Scientist: An isoleucine on one of the target's strands has several binder side chains gathered around it. That greasy spot belongs to a UPF0235 protein, ENV53_11625, from a Candidatus Aminicenantes bacterium.

The target sequence is: MKKIRSEAETLLFKVRVKTKSSRPGVEVLGNDELLVRVRAAPERGQANEELCQLLARYFNRPRQAVTIISGVTSSSKRVVIEGVESASKPASGGKK

The starting nanobody is: QVQLVESGGGLVQAGGSLRLSCAASGSTFGLKLMGWYRQAPGKQRDFLAVISRGGTAHYADSVKGRFTISRDNAKNTAYLQMNSLKVEDTAVYYCAAVKYSNPDKDYWGQGTQVTVSS

Predicted structure:
Amino acid sequence: MKKIRSEAETLLFKVRVKTKSSRPGVEVLGNDELLVRVRAAPERGQANEELCQLLARYFNRPRQAVTIISGVTSSSKRVVIEGVESASKPASGGKK
Amino acid sequence: QVQLVESGGGLVQAGGSLRLSCAASGSTFGLKLMGWYRQAPGKQRDFLAVISRGGTAHYADSVKGRFTISRDNAKNTAYLQMNSLKVEDTAVYYCAAVKYSNPDKDYWGQGTQVTVSS
């Protein structure tokens, strides 16, 4: 039982957040830029937690792998995702 | 609790270099991210650089090519090498860290002043 070791990477994305959306999800805008739609209102905490949960699911990572490193109170954020395997990286222009 | 202490700030002439250090102490198991930010008087705190425990670094566009972040996991210390300094780099520089156990809790240092004179 041999496995091929996949390379896990730490990625940084610029993330634009749209709140109060009826269509939550993650859309790739470019190589390092995402649009994330959340159902939550823009109140701090609720929208940020939903954002991180959506990104964790999108990248197939636990919630703890996702960290907002700037823009906590802004619709334009920087987010780090740790441990992303090559198969989970977004294709240019893809949506999941 | 994690305490972060920055050092290495000071007065430097434009075109010069400084190396900042950020030593983490206390409950330092599981430091996932360490980063550098800066704040000039009357301005918002700006992101500069972040480095993962595995050594992967990311930078703000404004400092790419001039600043380099690194870390020594054995010493729980992050560094910021700042080259080709400009007067507009004058600010208080802050170290920040995040643990795996709570990625929403940021730990911050007190800051170190960097002043670039022309």
């Amino acid at each position: 039982m041999k496995k091929i070791r996949s390379e896990a990477e730490t990625l940084l994305f610029k993330v634009r957040v749209k709140t109060k959306s009826s269509r939550p999800g993650v859309e790739v805008l470019g190589n390092d830029e995402l649009l994330v739609r959340v159902r939550a209102a823009p109140e701090r905490g609720q929208a940020n937690e939903e954002l991180c949960q959506l990104l964790a699911r999108y990248f197939n990572r636990p919630r703890q792998a996702v960290t907002i490193i700037s823009g906590v109170t802004s619709s334009s954020k920087r987010v780090v995702i740790e441990g992303v395997e090559s198969a989970s990286k977004p294709a240019s222009g893809g949506k999941k | 609790q994690v305490q972060l202490v920055e050092s290495g700030g000071g007065l430097v002439q434009a075109g010069g270099s400084l190396r900042l250090s950020c030593a983490a102490s206390g409950s330092t198991f599981g430091l996932k991210l360490m980063g550098w930010y800066r704040q000039a008087p009357g301005k918002q705190r700006d992101f500069l650089a972040v480095i993962s425990r595995g050594g992967t670094a990311h930078y703000a566009d404004s400092v790419k090519g001039r600043f380099t972040i690194s870390r020594d996991n054995a010493k729980n210390t992050a560094y910021l090498q700042m080259n080709s300094l400009k007067v507009e780099d004058t600010a208080v520089y802050y170290c920040a860290a995040v643990k795996y156990s709570n990625p929403d809790k940021d730990y911050w240092g007190q800051g170190t002043q960097v002043t670039v004179s022309s």

Colleague: That is the target's I69, numbering each chain sequentially rather than by an antibody scheme. All structures and outcomes here are computed predictions, untested by experiment.

Scientist: The binder's S52, in CDR2, rests against the target's T10. What does S52->T do to affinity?

Colleague: It lowers predicted affinity. Threonine still meets T10, so the contacts don't explain the loss, though its branch near the backbone may fit poorly. The parent sequence, our best so far, stays.

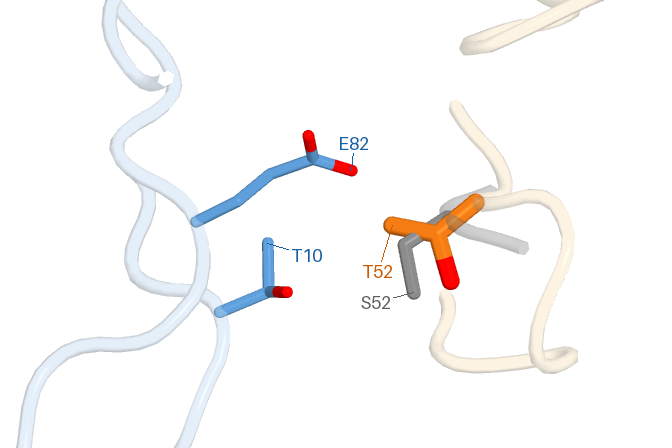
S52->T beside the target's T10 and E82, with the old side chain gray, the new one orange and target residues blue. Here and below, any dashes link polar atoms that lie close in one sampled model; some don't hold up in repeat predictions, and the text doesn't count them.

Scientist: Next door, R53 only grazes the target's E82. Does binding get worse or better with R53->H?

Colleague: Neither, by prediction. Histidine makes no lasting contact, which suggests the arginine contributes little. We keep R53.

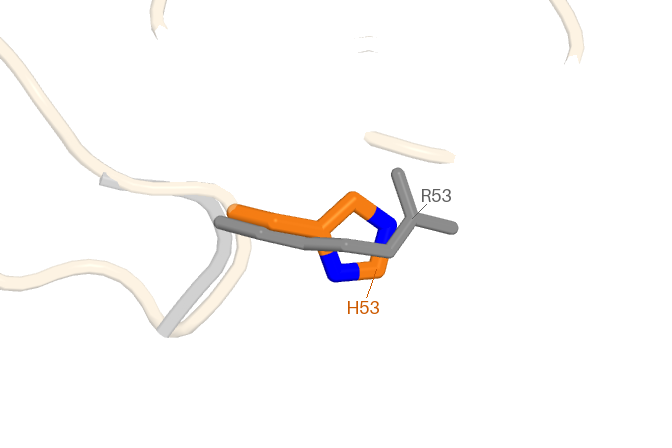
R53->H, with no target residue near enough to draw.

Scientist: In CDR3, D104 forms a salt bridge with the target's R63 but sits near its negatively charged E49. Would I regret ordering D104->E?

Colleague: Not really; predicted binding is about unchanged. Glutamate preserves both the attraction and the repulsion, probably leaving the balance where it was. D104 stays.

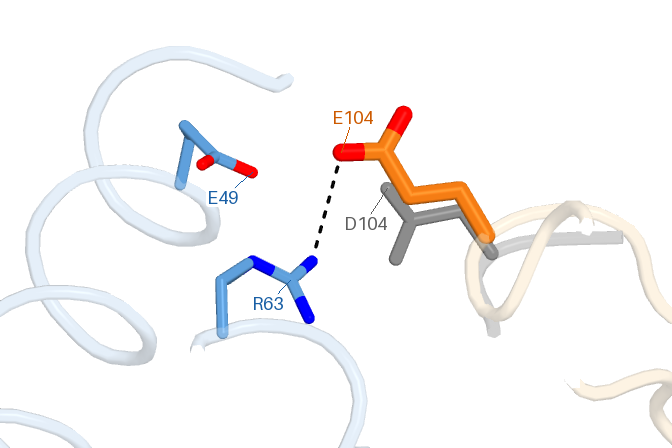
D104->E with the target's E49 and R63.

Scientist: H58, in CDR2, hydrogen-bonds to the backbone of the target's T10 and lies against L11 and L12. True or false: H58->D costs binding.

Colleague: True in the prediction, so we keep histidine. Aspartate still touches L12 and gains a salt bridge with the target's R78, but loses the backbone bond and L11. The binder's K32 also loses its salt bridge to E82. The new charge pair apparently cannot repay all that.

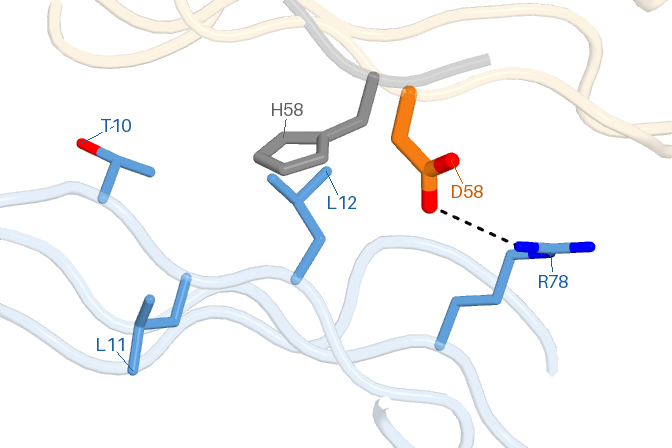
H58->D with the target's T10, L11, L12 and R78.

Scientist: Y100, in CDR3, just brushes the target's Q64 and E82. How does Y100->F affect affinity?

Colleague: Predicted affinity holds steady. Phenylalanine brushes the same residues, so the hydroxyl seems dispensable. The parent sequence stands.

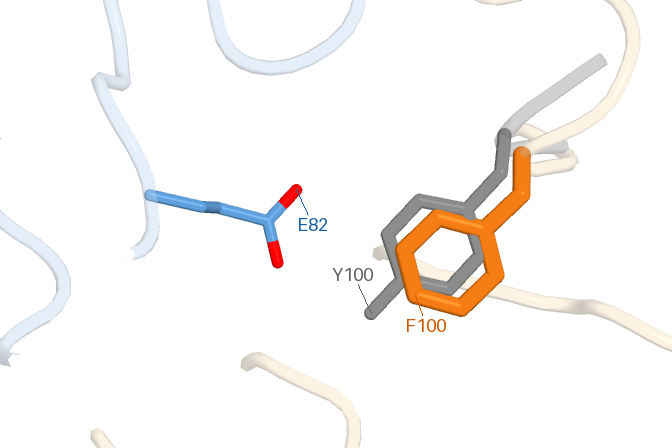
Y100->F near the target's E82.

Scientist: Back to S52, against the target's T10. Is binding better or worse with S52->W?

Colleague: Predicted to be far worse, and we drop it. No reliable bound arrangement emerges, so I can't describe new contacts. The double ring is probably too bulky here.

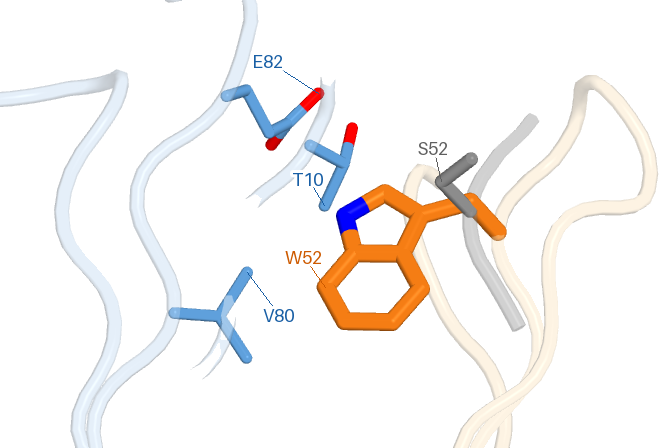
S52->W with the target's T10, V80 and E82.

Scientist: And Y100->W, where tyrosine skims the target's Q64 and E82? Would I regret that order?

Colleague: No, it improves predicted binding and becomes the parent sequence. Tryptophan settles against Q64 and A65 in a target helix. The binder's L33 also gains contact with E82, while K32 loses its hydrogen bond to the Q64 backbone. The larger ring likely covers surface that tyrosine and phenylalanine hardly reach.

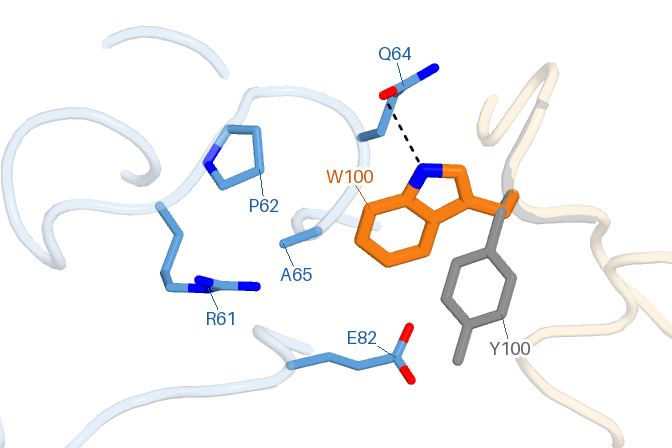
Y100->W with the target's R61, P62, Q64, A65 and E82.

Scientist: With W100 in place, S52 still lies against the target's T10. True or false: S52->T costs binding now.

Colleague: True, and the predicted loss is large, so serine stays. Threonine keeps the T10 contact, but the binder's L33 leaves E82 and K32 regains its bond to the Q64 backbone. Perhaps the extra methyl nudges the binder out of the position that suits W100.

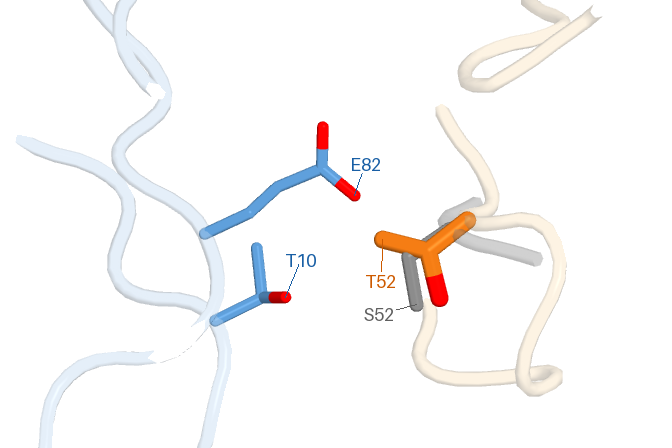
S52->T in the W100 design, with the target's T10 and E82.

Scientist: What does D104->S do to affinity, given that aspartate pairs with the target's R63 and lies close to E49?

Colleague: It raises predicted affinity, and we carry it forward. Serine hydrogen-bonds to R63 without putting a negative charge beside E49. Both aspartate and glutamate carry that penalty, so relieving it plausibly outweighs losing the salt bridge.

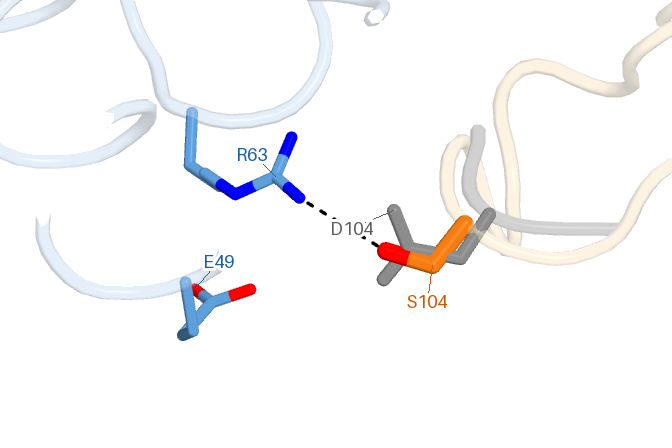
D104->S with the target's E49 and R63.

Scientist: W100 sits against the target's Q64 and A65. Worse or better with W100->F?

Colleague: Worse, the prediction says. Phenylalanine loses A65 and only skims Q64 and E82. That supports the idea that ring size matters here, and tryptophan stays.

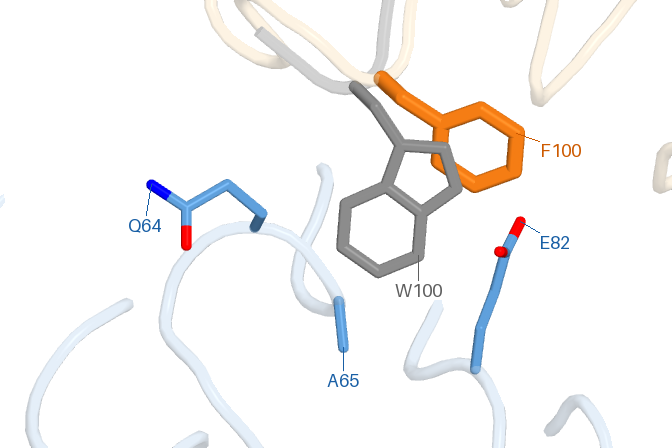
W100->F with the target's Q64, A65 and E82.

Scientist: F29, in CDR1, has no consistent contact with the target. Is F29->E a change I'd regret?

Colleague: Not really; predicted binding stays level. Glutamate makes no lasting contact either, probably why such different chemistry hardly registers. We keep F29.

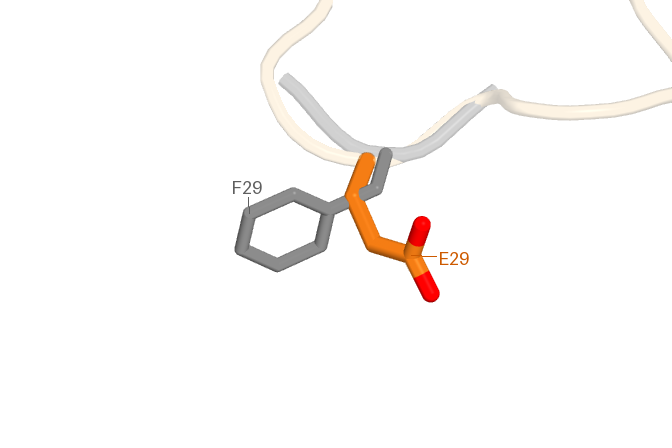
F29->E, with no target residue within drawing range.

Scientist: In the current parent sequence, S52 only lightly touches the target's T10 and E82. True or false: S52->A gives up binding.

Colleague: False; binding is predicted to be retained. Alanine makes the same faint contacts, suggesting the hydroxyl isn't needed. With no gain, serine remains.

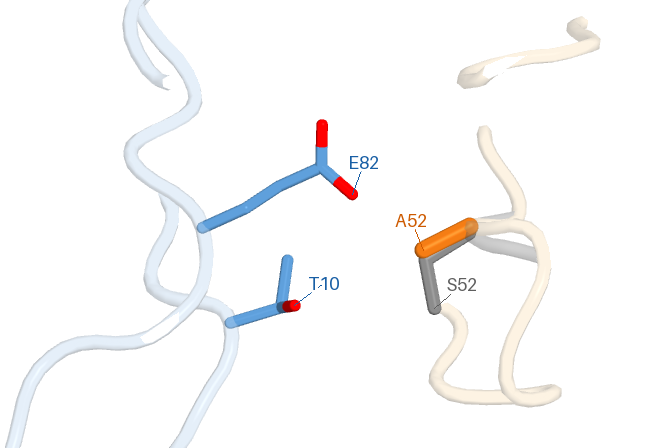
S52->A with the target's T10 and E82.

Scientist: D106, in CDR3, makes no stable contact with the target. What happens to affinity with D106->F?

Colleague: It rises in the prediction, giving a new parent sequence. Phenylalanine lies against the target's T67 and I69, and the binder's K32 gains packing against E82. An idle charge gives way to a ring that can bury the strand's nonpolar surface, which likely helps.

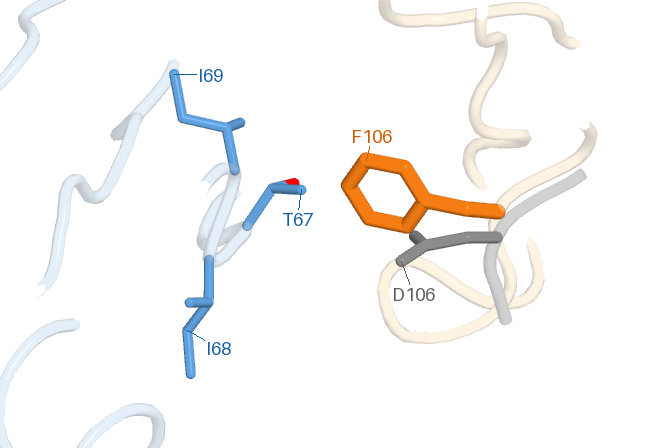
D106->F with the target's T67, I68 and I69.

Scientist: S52 rests on the target's T10 in this parent sequence. Better or worse with S52->N?

Colleague: Neither, as modelled, so serine stays. Asparagine keeps that contact and adds a hydrogen bond to T10, but the binder's K32 and L33 stop packing against E82, perhaps cancelling the gain. It is larger than threonine yet branches farther from the backbone, so shape seems to matter as well as size.

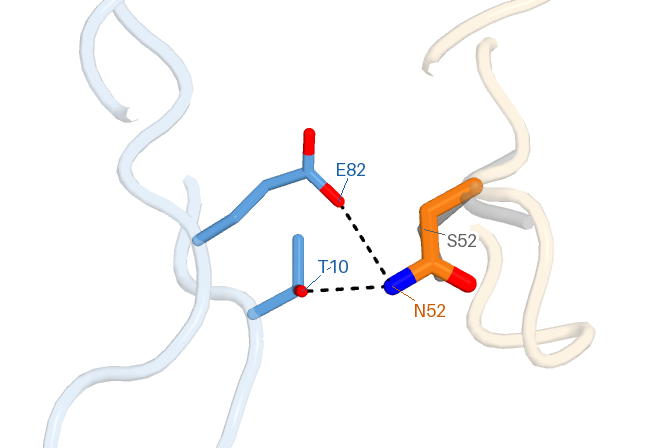
S52->N with the target's T10 and E82.

Scientist: F106 covers the target's T67 and I69. Would I be sorry to order F106->H?

Colleague: Not really; predicted binding is much the same. Histidine only grazes T67, I68 and I69, so the contacts don't explain the tie. Some of phenylalanine's benefit may come from removing the aspartate. We keep F106.

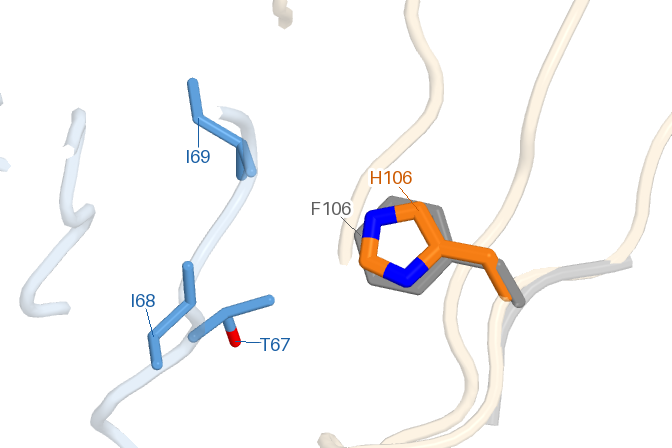
F106->H with the target's T67, I68 and I69.

Scientist: L33, in CDR1, nestles against the target's T67, V80 and E82. True or false: L33->W costs binding.

Colleague: True; predicted binding falls sharply, and leucine stays. Tryptophan touches T67 and I69 but loses V80 and E82. The binder's T56 leaves T10, while K32 regains its bond to the Q64 backbone. The ring probably overfills leucine's space and shifts the interface.

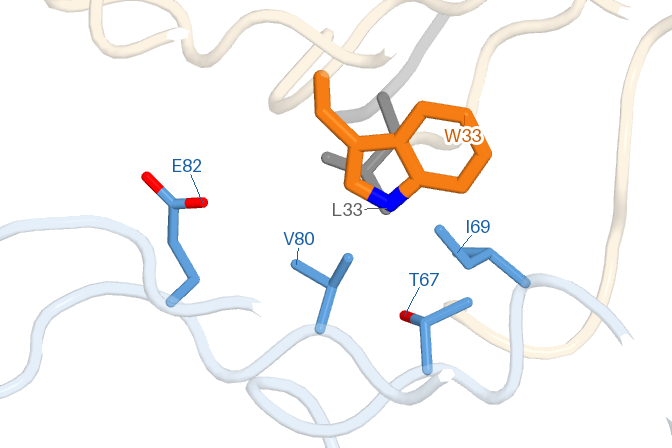
L33->W with the target's T67, I69, V80 and E82.

Scientist: Which design is best overall?

Colleague: The one carrying Y100->W, D104->S and D106->F, all in CDR3. It is predicted to bind far better than the starting nanobody, with a confidently modelled interface.

Its sequence is: QVQLVESGGGLVQAGGSLRLSCAASGSTFGLKLMGWYRQAPGKQRDFLAVISRGGTAHYADSVKGRFTISRDNAKNTAYLQMNSLKVEDTAVYYCAAVKWSNPSKFYWGQGTQVTVSS

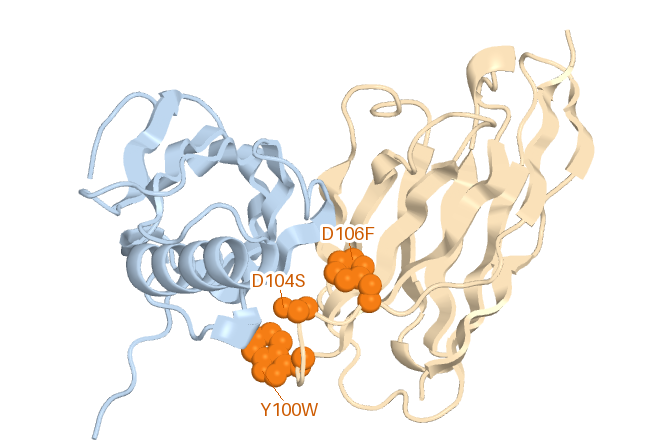
The final complex, with the target pale blue, the binder pale orange and the changed side chains as orange spheres.

Scientist: So what does this target want from a binder?

Colleague: The predictions favor nonpolar cover for the target's T67 and I69, supplied by the binder's L33, F47, V50, V98 and F106, with histidine also tolerated at 106. They favor tryptophan at binder position 100, against the target's Q64 and A65, and a neutral hydrogen-bonding serine at 104, facing R63.

Around these, the binder's H58 and Y37 bond to the target's backbone at T10 and I69, while K32 and D61 pair with its E82 and K14. Of those binder residues, only H58 is tested, and histidine is favored over aspartate.

Binder position 52 accepts serine, alanine or asparagine, while the changes at 29 and 53 make little difference. The predictions argue against threonine or tryptophan at 52, tryptophan at 33, and an acidic side chain at 104, beside the target's E49.